Engineer: The target is nucleoid-associated protein GOX0603 from Gluconobacter oxydans: MKNLAGLMKQASQMQAKMEAAQSNLASLIVDGSAGAGLVTVKLTGKGEMRDLKIDPQLADPSDIETLQDLIVAAYTDAKTKAEAASSEAMRDVTGGLDLPAGLKLPF

The starting antibody Fv, with heavy (HC) and light (LC) chains each numbered sequentially, is: VH: EVQLVESGPGLVKPSETLSLTCTVSRFISKLDYWTWIRQPPGKGLEWIGGIFLGGRTDYSSWAKSRVTISVDTSKNQFSLKLSSVTAADTAVYYCARATFDVWSPGLRFDLWGQGTLVTVSS VL: DIQMTQSPSSLSASVGDRVTITCQSIKSSNIVPSGWYQQKPGKAPKLLIYEADKLQSGVPSRFSGSGSGTDFTLTISSLQPEDFATYYCAGNLYNSAVATFGQGTKVEIK

Here is the predicted structure of the unmutated complex.
């Protein structure tokens, strides 16, 4: 009786925390950078790209590869930060739950 | 083998403009960052600012109002102008090259000039 | 603005000693470690360690670096007579080339 009601309450609390975490991640902006700021990107905490800035000196038809490498590096940097923020948010959601042994969360 | 040599007047009067030139044996990469760093006598290193060959500059917060860094690729030179000098601007001035790896954001100052002493005195 | 705090400001040591110098950045400033530098009197600084832990070419293996986040360490495993010098840490802003140096650590013979 108390165990079932307690589990349903914990599930409801986890749902609320998950929805708050997803909302917070969607509004979070992380910055990625390469070349000491020659290329910068902005992603949301959910990984959606919102901005790309390229220093004009990289606009060189004879060396497109440097520009491409810096864009990839800046994006990779921002993506790592977005993933770290998502992992931290998920840890906070699950860190207060009192789960019976062997029970796994659906996510 | 890139080499850097500072040149300019060793004595500057208060309120005037300190002007230095760094001659670089050659510019190789547009990603290299060309910097000025100073060291007052008996004190530590103080970063002033730097420039990419494309003209983008960065300055320390104290330098933004008084410092201009520029580059002339046709002469293999970049320069420092520091306006309204006082005795506090007496220092050894170094030019240096900083580089970075595309995948790592840390600058490394791997080449330095020998330094030139600039004294601010009447 | 951008700040790195180095400690100790000076130390005395004997040949053969293990020496450790630390450098700390402010977490909110987004400073990336760029390296460790050695300076002898009347000479320009020399790069020892870059990217926190990578040894510059031509630098003896007794020098090593470590650290991440805001805390960085230079270690000299067995101090030699030529290692008596001043050591500086350096860092730059993550998303620009704005840089700074620590205030330095003078290593003196005991």
């Amino acid at each position: 009786m108390k165990n079932l009601a307690g589990l349903m309450k914990q599930a409801s609390q986890m749902q609320a925390k998950m929805e708050a975490a997803q909302s917070n991640l969607a509004s979070l902006i992380v910055d990625g950078s390469a070349g000491a700021g020659l290329v910068t990107v902005k992603l949301t905490g959910k990984g959606e790209m919102r901005d790309l800035k390229i220093d004009p000196q990289l606009a060189d038809p004879s060396d497109i590869e440097t520009l491409q490498d810096l864009i990839v590096a800046a994006y990779t940097d921002a993506k790592t930060k977005a993933e770290a923020a998502s992992s931290e948010a998920m840890r906070d959601v699950t860190g207060g739950l009192d789960l019976p042994a062997g029970l796994k969360l659906p996510f | 083998e890139v080499q850097l040599v500072e040149s300019g007047p060793g004595l500057v009067k208060p309120s005037e403009t300190l002007s230095l030139t760094c001659t670089v044996s050659r510019f190789i990469s547009k990603l290299d960052y060309w910097t000025w760093i100073r060291q007052p006598p008996g004190k530590g290193l103080e970063w002033i600012g730097g420039i990419f060959l494309g003209g983008r500059t960065d300055y320390s917060s104290w330098a933004k109002s008084r410092v201009t860094i520029s580059v002339d690729t046709s002469k293999n030179q970049f320069s420092l102008k520091l306006s309204s000098v006082t005795a506090a601007d007496t220092a050894v001035y170094y030019c240096a090259r900083a580089t970075f790896d595309v995948w790592s954001p840390g600058l490394r100052f791997d080449l330095w000039g020998q330094g030139t002493l600039v004294t601010v005195s009447s | 603005d951008i700040q790195m705090t180095q400690s100790p400001s000076s130390l005395s040591a004997s040949v053969g000693d293990r020496v450790t110098i630390t450098c700390q950045s402010i977490k909110s400033s987004n400073i990336v470690p760029s390296g460790w530098y050695q300076q002898k009197p009347g000479k320009a600084p020399k790069l020892l360690i870059y990217e926190a832990d990578k040894l510059q070419s031509g630098v003896p293996s007794r020098f090593s670096g470590s650290g991440s986040g805001t805390d960085f360490t230079l270690t000299i495993s067995s101090l030699q007579p030529e290692d008596f010098a001043t050591y500086y840490c350096a860092g730059n802003l993550y998303n620009s080339a704005v840089a700074t140096f620590g205030q330095g650590t003078k290593v003196e013979i005991k």

Analyst: All structures and outcomes here are a model's predictions, plausible but unverified by measurement.

Engineer: What does the first trial do, with HC Phe52 to Trp, HC Phe100 to Asn and LC Asn92 to Gln?

Analyst: Predicted affinity increases, and this becomes the working design. In CDR-H2, the larger Trp52 keeps target Leu38 and also reaches Ala36. Asn100 in CDR-H3 rests on target Gly35 as Phe did, while Gln92 in CDR-L3 newly grazes Ala36. HC Leu107 gains packing on Ala36 too, though HC Arg56 loses its hydrogen bond to target Gly37 and LC Tyr94 its packing on target Lys81. Closer coverage of the Gly35–Leu38 loop may explain the gain.

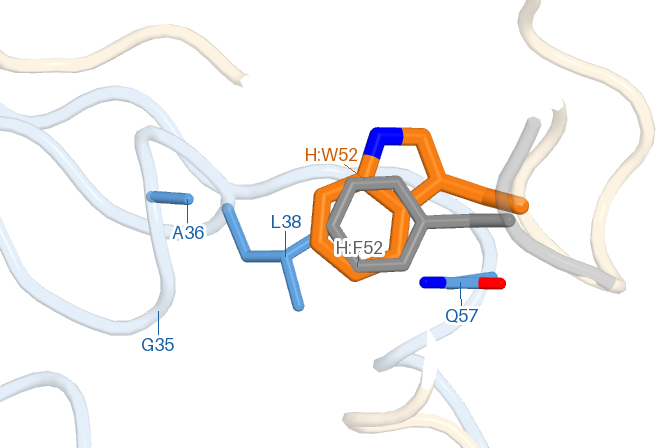
HC Phe52 to Trp near target Ala36 and Leu38, with the old side chain gray, the new one orange and target residues blue. Only one of the repeated predictions is pictured each time, with dashes for its possible hydrogen bonds; some don't hold up in repeat predictions, and the text doesn't count them.

Engineer: What about HC Gly54 to Asn, HC Arg56 to Leu, LC Ser96 to Ile and LC Ala97 to Met?

Analyst: The variant is predicted to bind far more weakly. Previously, Gly54's backbone hydrogen-bonded to target Gln57, Arg56 formed a salt bridge with target Asp55, and both LC residues brushed target Ala36. Now the model cannot place the antibody reliably, so the cause is unclear, though leucine cannot replace that charge.

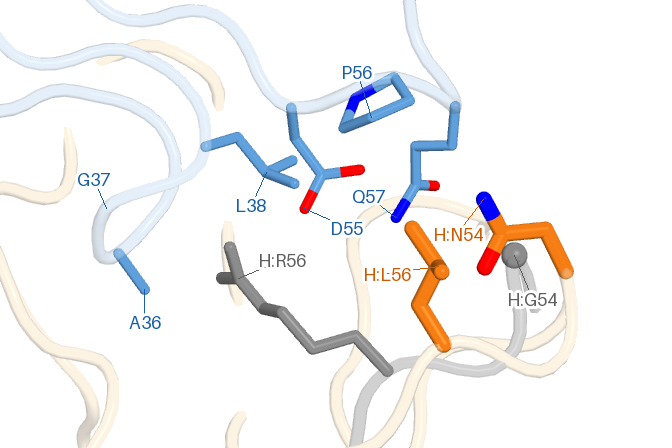
HC Arg56 to Leu and Gly54 to Asn near target Gly37, Asp55 and Gln57.

Engineer: And HC Trp103 to Phe, with LC Tyr94 to Arg and LC Ser96 to Tyr?

Analyst: That is computed to be strongly unfavorable. Trp103 lay across Val72, Ala73 and Thr76 on a target helix, whereas the smaller Phe only skims Ala73. Tyr94 hydrogen-bonded to the backbone of target Asp31 and Ser33, and to Asp77 and Lys81. Arg loses these bonds and puts a positive charge beside Lys81. Tyr96 merely brushes target Ala36. Either aromatic replacement, at 103 or 94, could account for the drop.

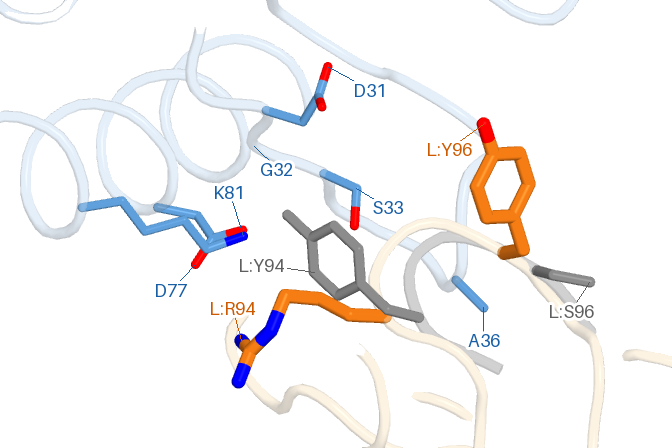
LC Tyr94 to Arg and Ser96 to Tyr near target Ser33, Ala36, Asp77 and Lys81.

Engineer: How do HC Leu53 to Phe, HC Leu107 to Tyr and LC Ser96 to Thr fare?

Analyst: Predicted affinity decreases. Phe53 grazes target Gln57 and Tyr107 sits against target Ala36, just as the leucines did. Thr96 keeps a faint contact with Ala36 but leaves Gly37. These small differences don't explain the result.

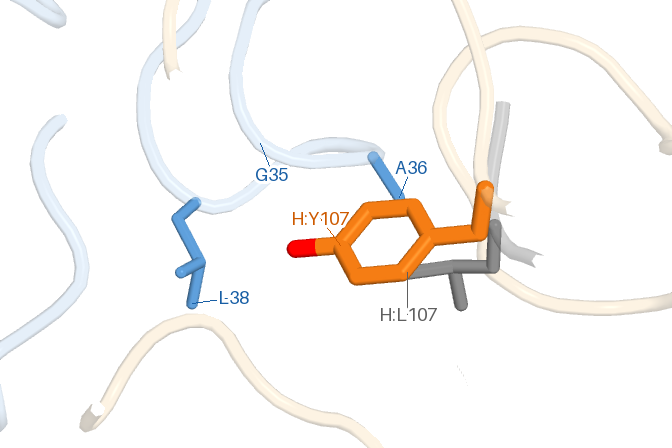
HC Leu107 to Tyr beside target Gly35, Ala36 and Leu38.

Engineer: Suppose we take HC Gly54 to Lys, LC Asn95 to Asp and LC Ser96 to Gln.

Analyst: Weaker binding is predicted. Lys54 leans on target Gln57 without glycine's backbone hydrogen bond. Asp95 only skims target Thr40, where Asn was packed, and Gln96 stays peripheral. Packing gained elsewhere, including HC Trp52 on Gln57, apparently fails to compensate.

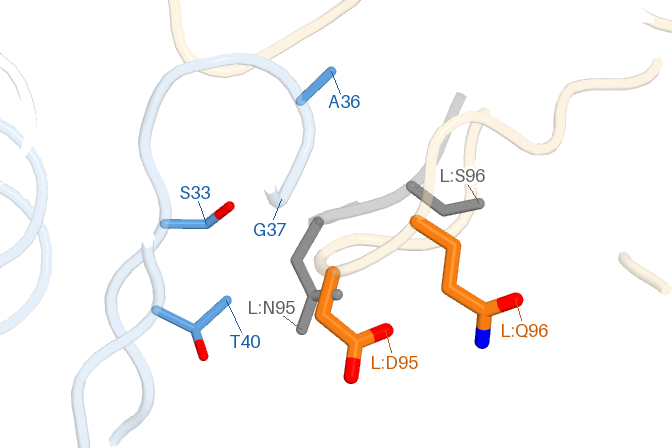
LC Asn95 to Asp and Ser96 to Gln near target Ala36, Gly37 and Thr40.

Engineer: What happens in CDR-H1 with HC Ile28 to Thr and HC Leu31 to Ile?

Analyst: The pair is computed to be favorable, and both are carried forward. Position 28 has no persistent target contact either way. Position 31 moves from target Thr66 to Leu38, and HC Lys30 takes up the packing on Thr66. Branched, nonpolar isoleucine plausibly suits Leu38, though an indirect effect of Thr28 remains possible.

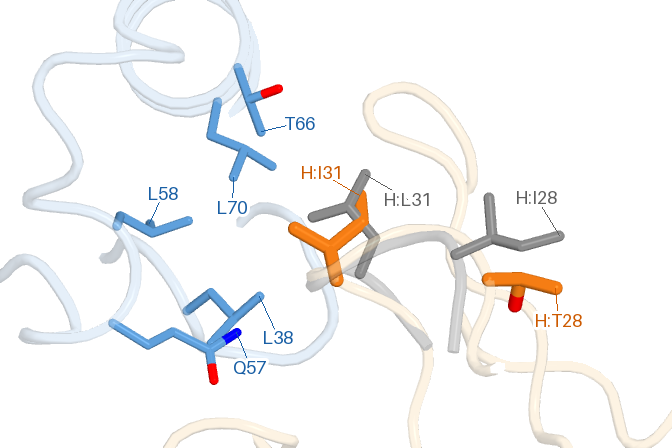
HC Leu31 to Ile and Ile28 to Thr, with target Leu38 and Thr66.

Engineer: Next come HC Tyr33 to Phe, HC Trp52 back to Phe, HC Gly106 to Ala and LC Ser96 to Thr.

Analyst: This is predicted to bind more tightly and becomes the working design. Phe52 gives up target Ala36 but keeps Leu38. Positions 33 and 106 stay off the target, and Thr96 brushes its loop as Ser did. Meanwhile, HC Arg56 regains the backbone of target Gly37, and LC Asn95 settles against target Ser33. The benefit may be indirect, through better seating of the loops, and no single substitution can take credit.

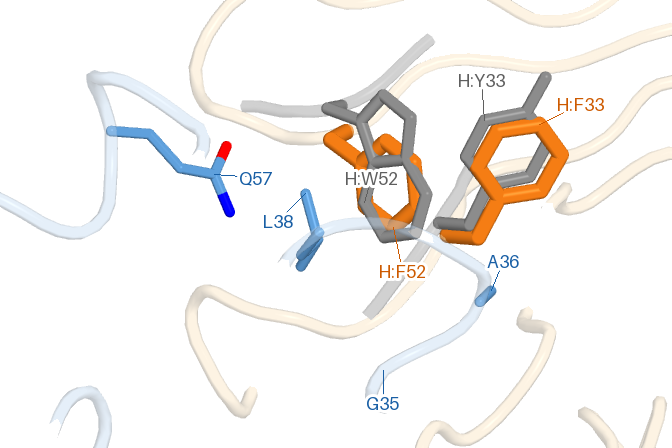
HC Trp52 to Phe and Tyr33 to Phe, with target Ala36, Leu38 and Gln57.

Engineer: What about HC Phe52 to Val with LC Asn95 to Ile?

Analyst: Predicted affinity falls. The short Val52 loses target Leu38 and only grazes Gln57, although HC Arg56 picks up packing on Leu38. Ile95 cannot reproduce Asn's hydrogen bond to target Ser33 and makes only glancing contacts. Both losses probably matter.

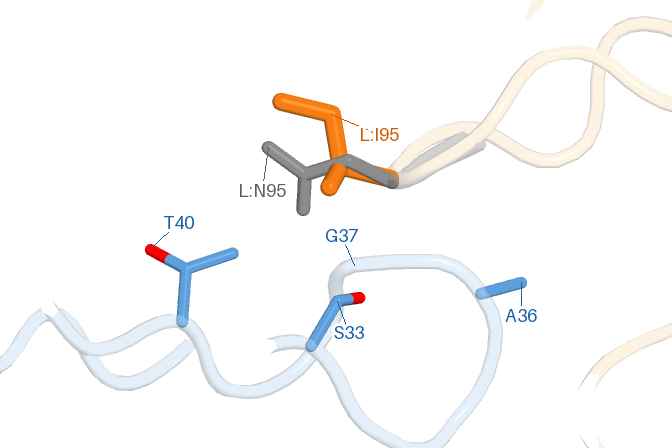
LC Asn95 to Ile near target Ser33, Gly37 and Thr40.

Engineer: And HC Ile31 to Tyr, HC Asn100 to Val, LC Tyr94 to Arg and LC Asn95 to Tyr?

Analyst: Predicted affinity decreases sharply. Tyr31 extends from target Leu38 to Gln57, Leu58 and Thr66, and Tyr95 spreads over the target's Asp31–Ser33 strand, hydrogen-bonding to Asp31 and Lys81. But Val100 loses Asn's hydrogen bond to the target Gly35 backbone. Arg94 trades tyrosine's bonds for a salt bridge with target Asp77 while sitting beside the like-charged Lys81. HC Lys30 and Gly54 also lose their bonds to target Gln57, and Lys30 its salt bridge with Asp63. Broader packing seems a poor exchange for these polar links.

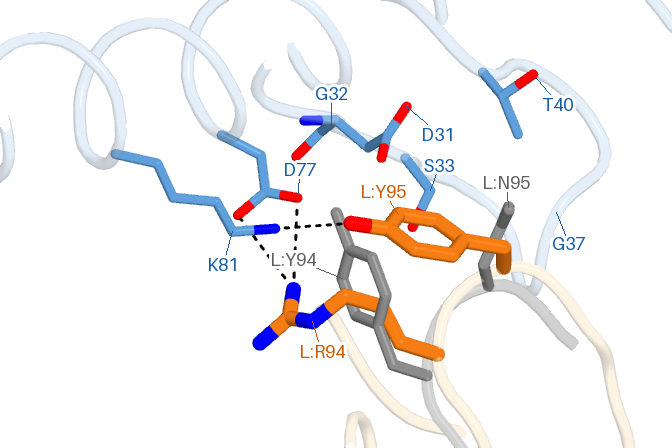
LC Asn95 to Tyr and Tyr94 to Arg near target Asp31, Ser33, Asp77 and Lys81.

Engineer: How about HC Phe52 to Pro, HC Asn100 to Asp and LC Thr96 to Asn?

Analyst: The combination is computed to be highly unfavorable. No reliable binding arrangement emerges, so explanations are tentative. Proline removes the ring that covered target Leu38 and may distort CDR-H2. Asp lacks the amide donor Asn could offer the target Gly35 backbone. Thr96 had little contact to lose.

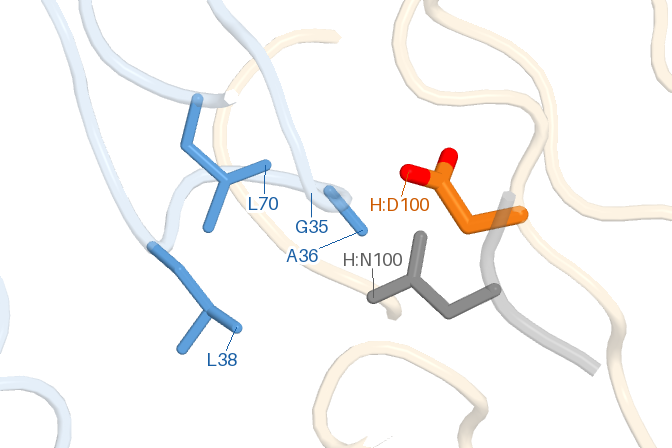
HC Asn100 to Asp near target Gly35, Ala36 and Leu38.

Engineer: What follows from HC Phe52 to Met and LC Tyr94 to Thr?

Analyst: The variant is predicted to bind more weakly. Met52 still covers target Leu38, but Thr94, probably too short, loses all of tyrosine's contacts. HC Arg56 switches from target Gly37 and Asp55 to the Ala36 backbone, and HC Lys30 loses its bond to target Gln57, so the disruption involves both chains.

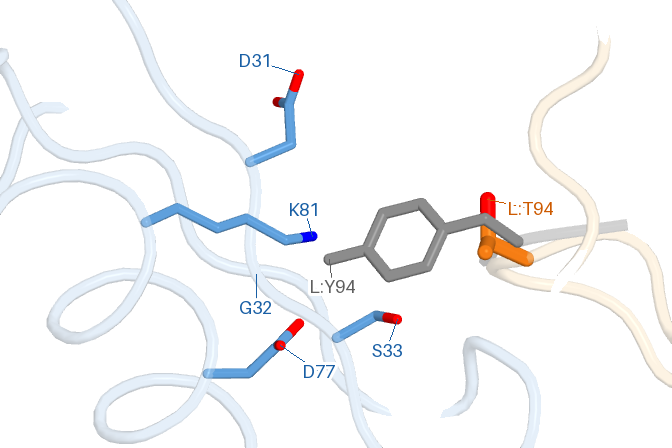
LC Tyr94 to Thr with target Asp31, Ser33, Asp77 and Lys81.

Engineer: Within CDR-L3, what about LC Tyr94 to Glu, Asn95 to His and Thr96 to Trp?

Analyst: Together they are computed to be unfavorable. His95 makes backbone hydrogen bonds with target Ser33 and Gly37 and reaches Asp77. Trp96 now lies against target Ser33, Gly37 and Thr40. Yet Glu94 holds no lasting contact, suggesting that its neighbors' gains cannot replace the tyrosine.

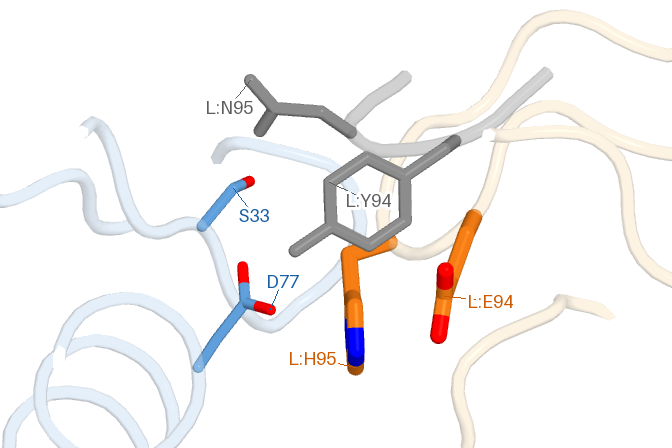
LC Asn95 to His and Tyr94 to Glu near target Ser33 and Asp77, with the old binder overlaid on the new pose.

Engineer: Take HC Leu53 to Ile, Arg56 to Pro, Val102 to Ile and Leu107 to Phe.

Analyst: Predicted affinity decreases. Ile102 packs against target Asp69 and Leu70 as Val did. Pro56 touches target Gln57 but forfeits arginine's links to Gly37 and Asp55. Phe107 leaves target Ala36, while Ile53 loses its faint contact with Gln57 and HC Lys30 its hydrogen bond there. The missing arginine is a reasonable suspect among several.

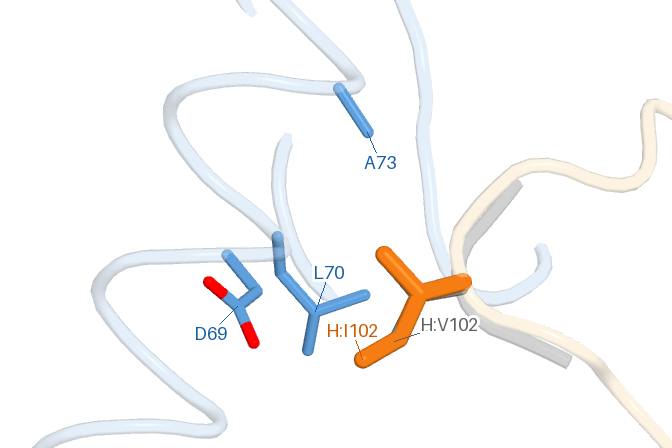
HC Val102 to Ile beside target Asp69, Leu70 and Ala73.

Engineer: And HC Lys30 to Gly with HC Val102 to Leu?

Analyst: These are computed to be unfavorable. Leu102 keeps valine's contacts. Gly30 retains the backbone bond to target Gln57 but loses the salt bridges with Asp60 and Asp63 and the packing on Thr66. HC Arg56 also loses target Asp55. This acidic stretch appears to need positive partners.

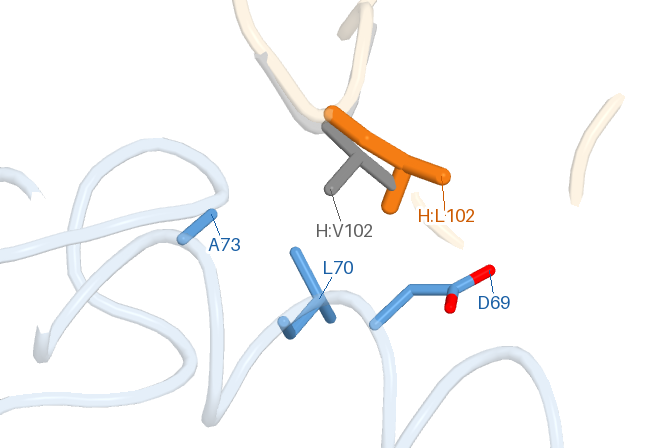
HC Val102 to Leu near target Asp69, Leu70 and Ala73.

Engineer: What about HC Leu53 to Ser with LC Tyr94 to Arg?

Analyst: Binding is predicted to weaken. Ser53 gives up only a glancing contact with target Gln57. Arg94 loses tyrosine's hydrogen bonds and again brings its charge near target Lys81, which seems the likelier cause.

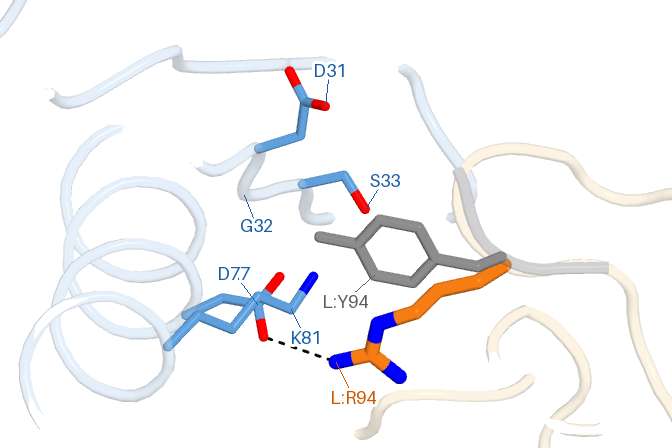
LC Tyr94 to Arg with target Asp31, Ser33, Asp77 and Lys81.

Engineer: Which design is best overall?

Analyst: The working design from the seventh trial, predicted to bind far more tightly than the start. It carries HC Thr28, Ile31, Phe33, Asn100 and Ala106, plus LC Gln92 and Thr96: VH: EVQLVESGPGLVKPSETLSLTCTVSRFTSKIDFWTWIRQPPGKGLEWIGGIFLGGRTDYSSWAKSRVTISVDTSKNQFSLKLSSVTAADTAVYYCARATNDVWSPALRFDLWGQGTLVTVSS VL: DIQMTQSPSSLSASVGDRVTITCQSIKSSNIVPSGWYQQKPGKAPKLLIYEADKLQSGVPSRFSGSGSGTDFTLTISSLQPEDFATYYCAGQLYNTAVATFGQGTKVEIK

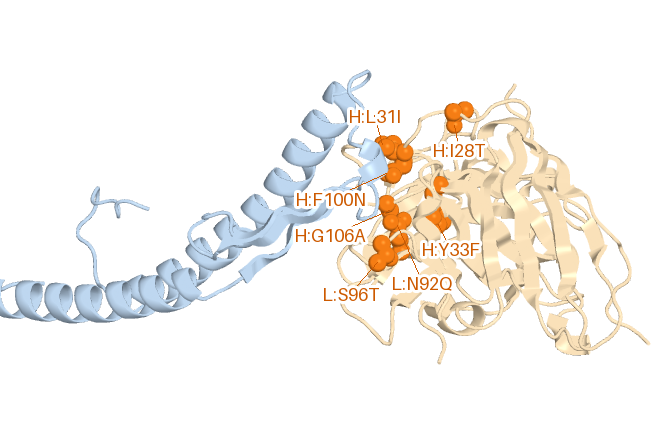
The final complex, with the target pale blue, the binder pale orange and side chains that differ from the start as orange spheres.

Engineer: So what does this target want from a binder?

Analyst: The predictions favor positive side chains at HC 30, facing target Asp60 and Asp63, and HC 56, facing Asp55. They favor nonpolar cover for target Leu38 from HC Ile31 and Phe52, and for the helix from HC Val102 and Trp103, with HC Leu107 on target Ala36. Hydrogen bonds from HC Gly54 to target Gln57, HC Asn100 to Gly35 and LC Asn95 to Ser33 complete the fit, alongside LC Tyr94, which links the target's strand to Asp77 and Lys81.

Every trial replacing that tyrosine is computed to be unfavorable. The predictions also argue against positive charge beside target Lys81, small side chains at HC 52 or 103, and bulk gained at the expense of polar links. Since substitutions always come in groups, each individual preference remains an inference.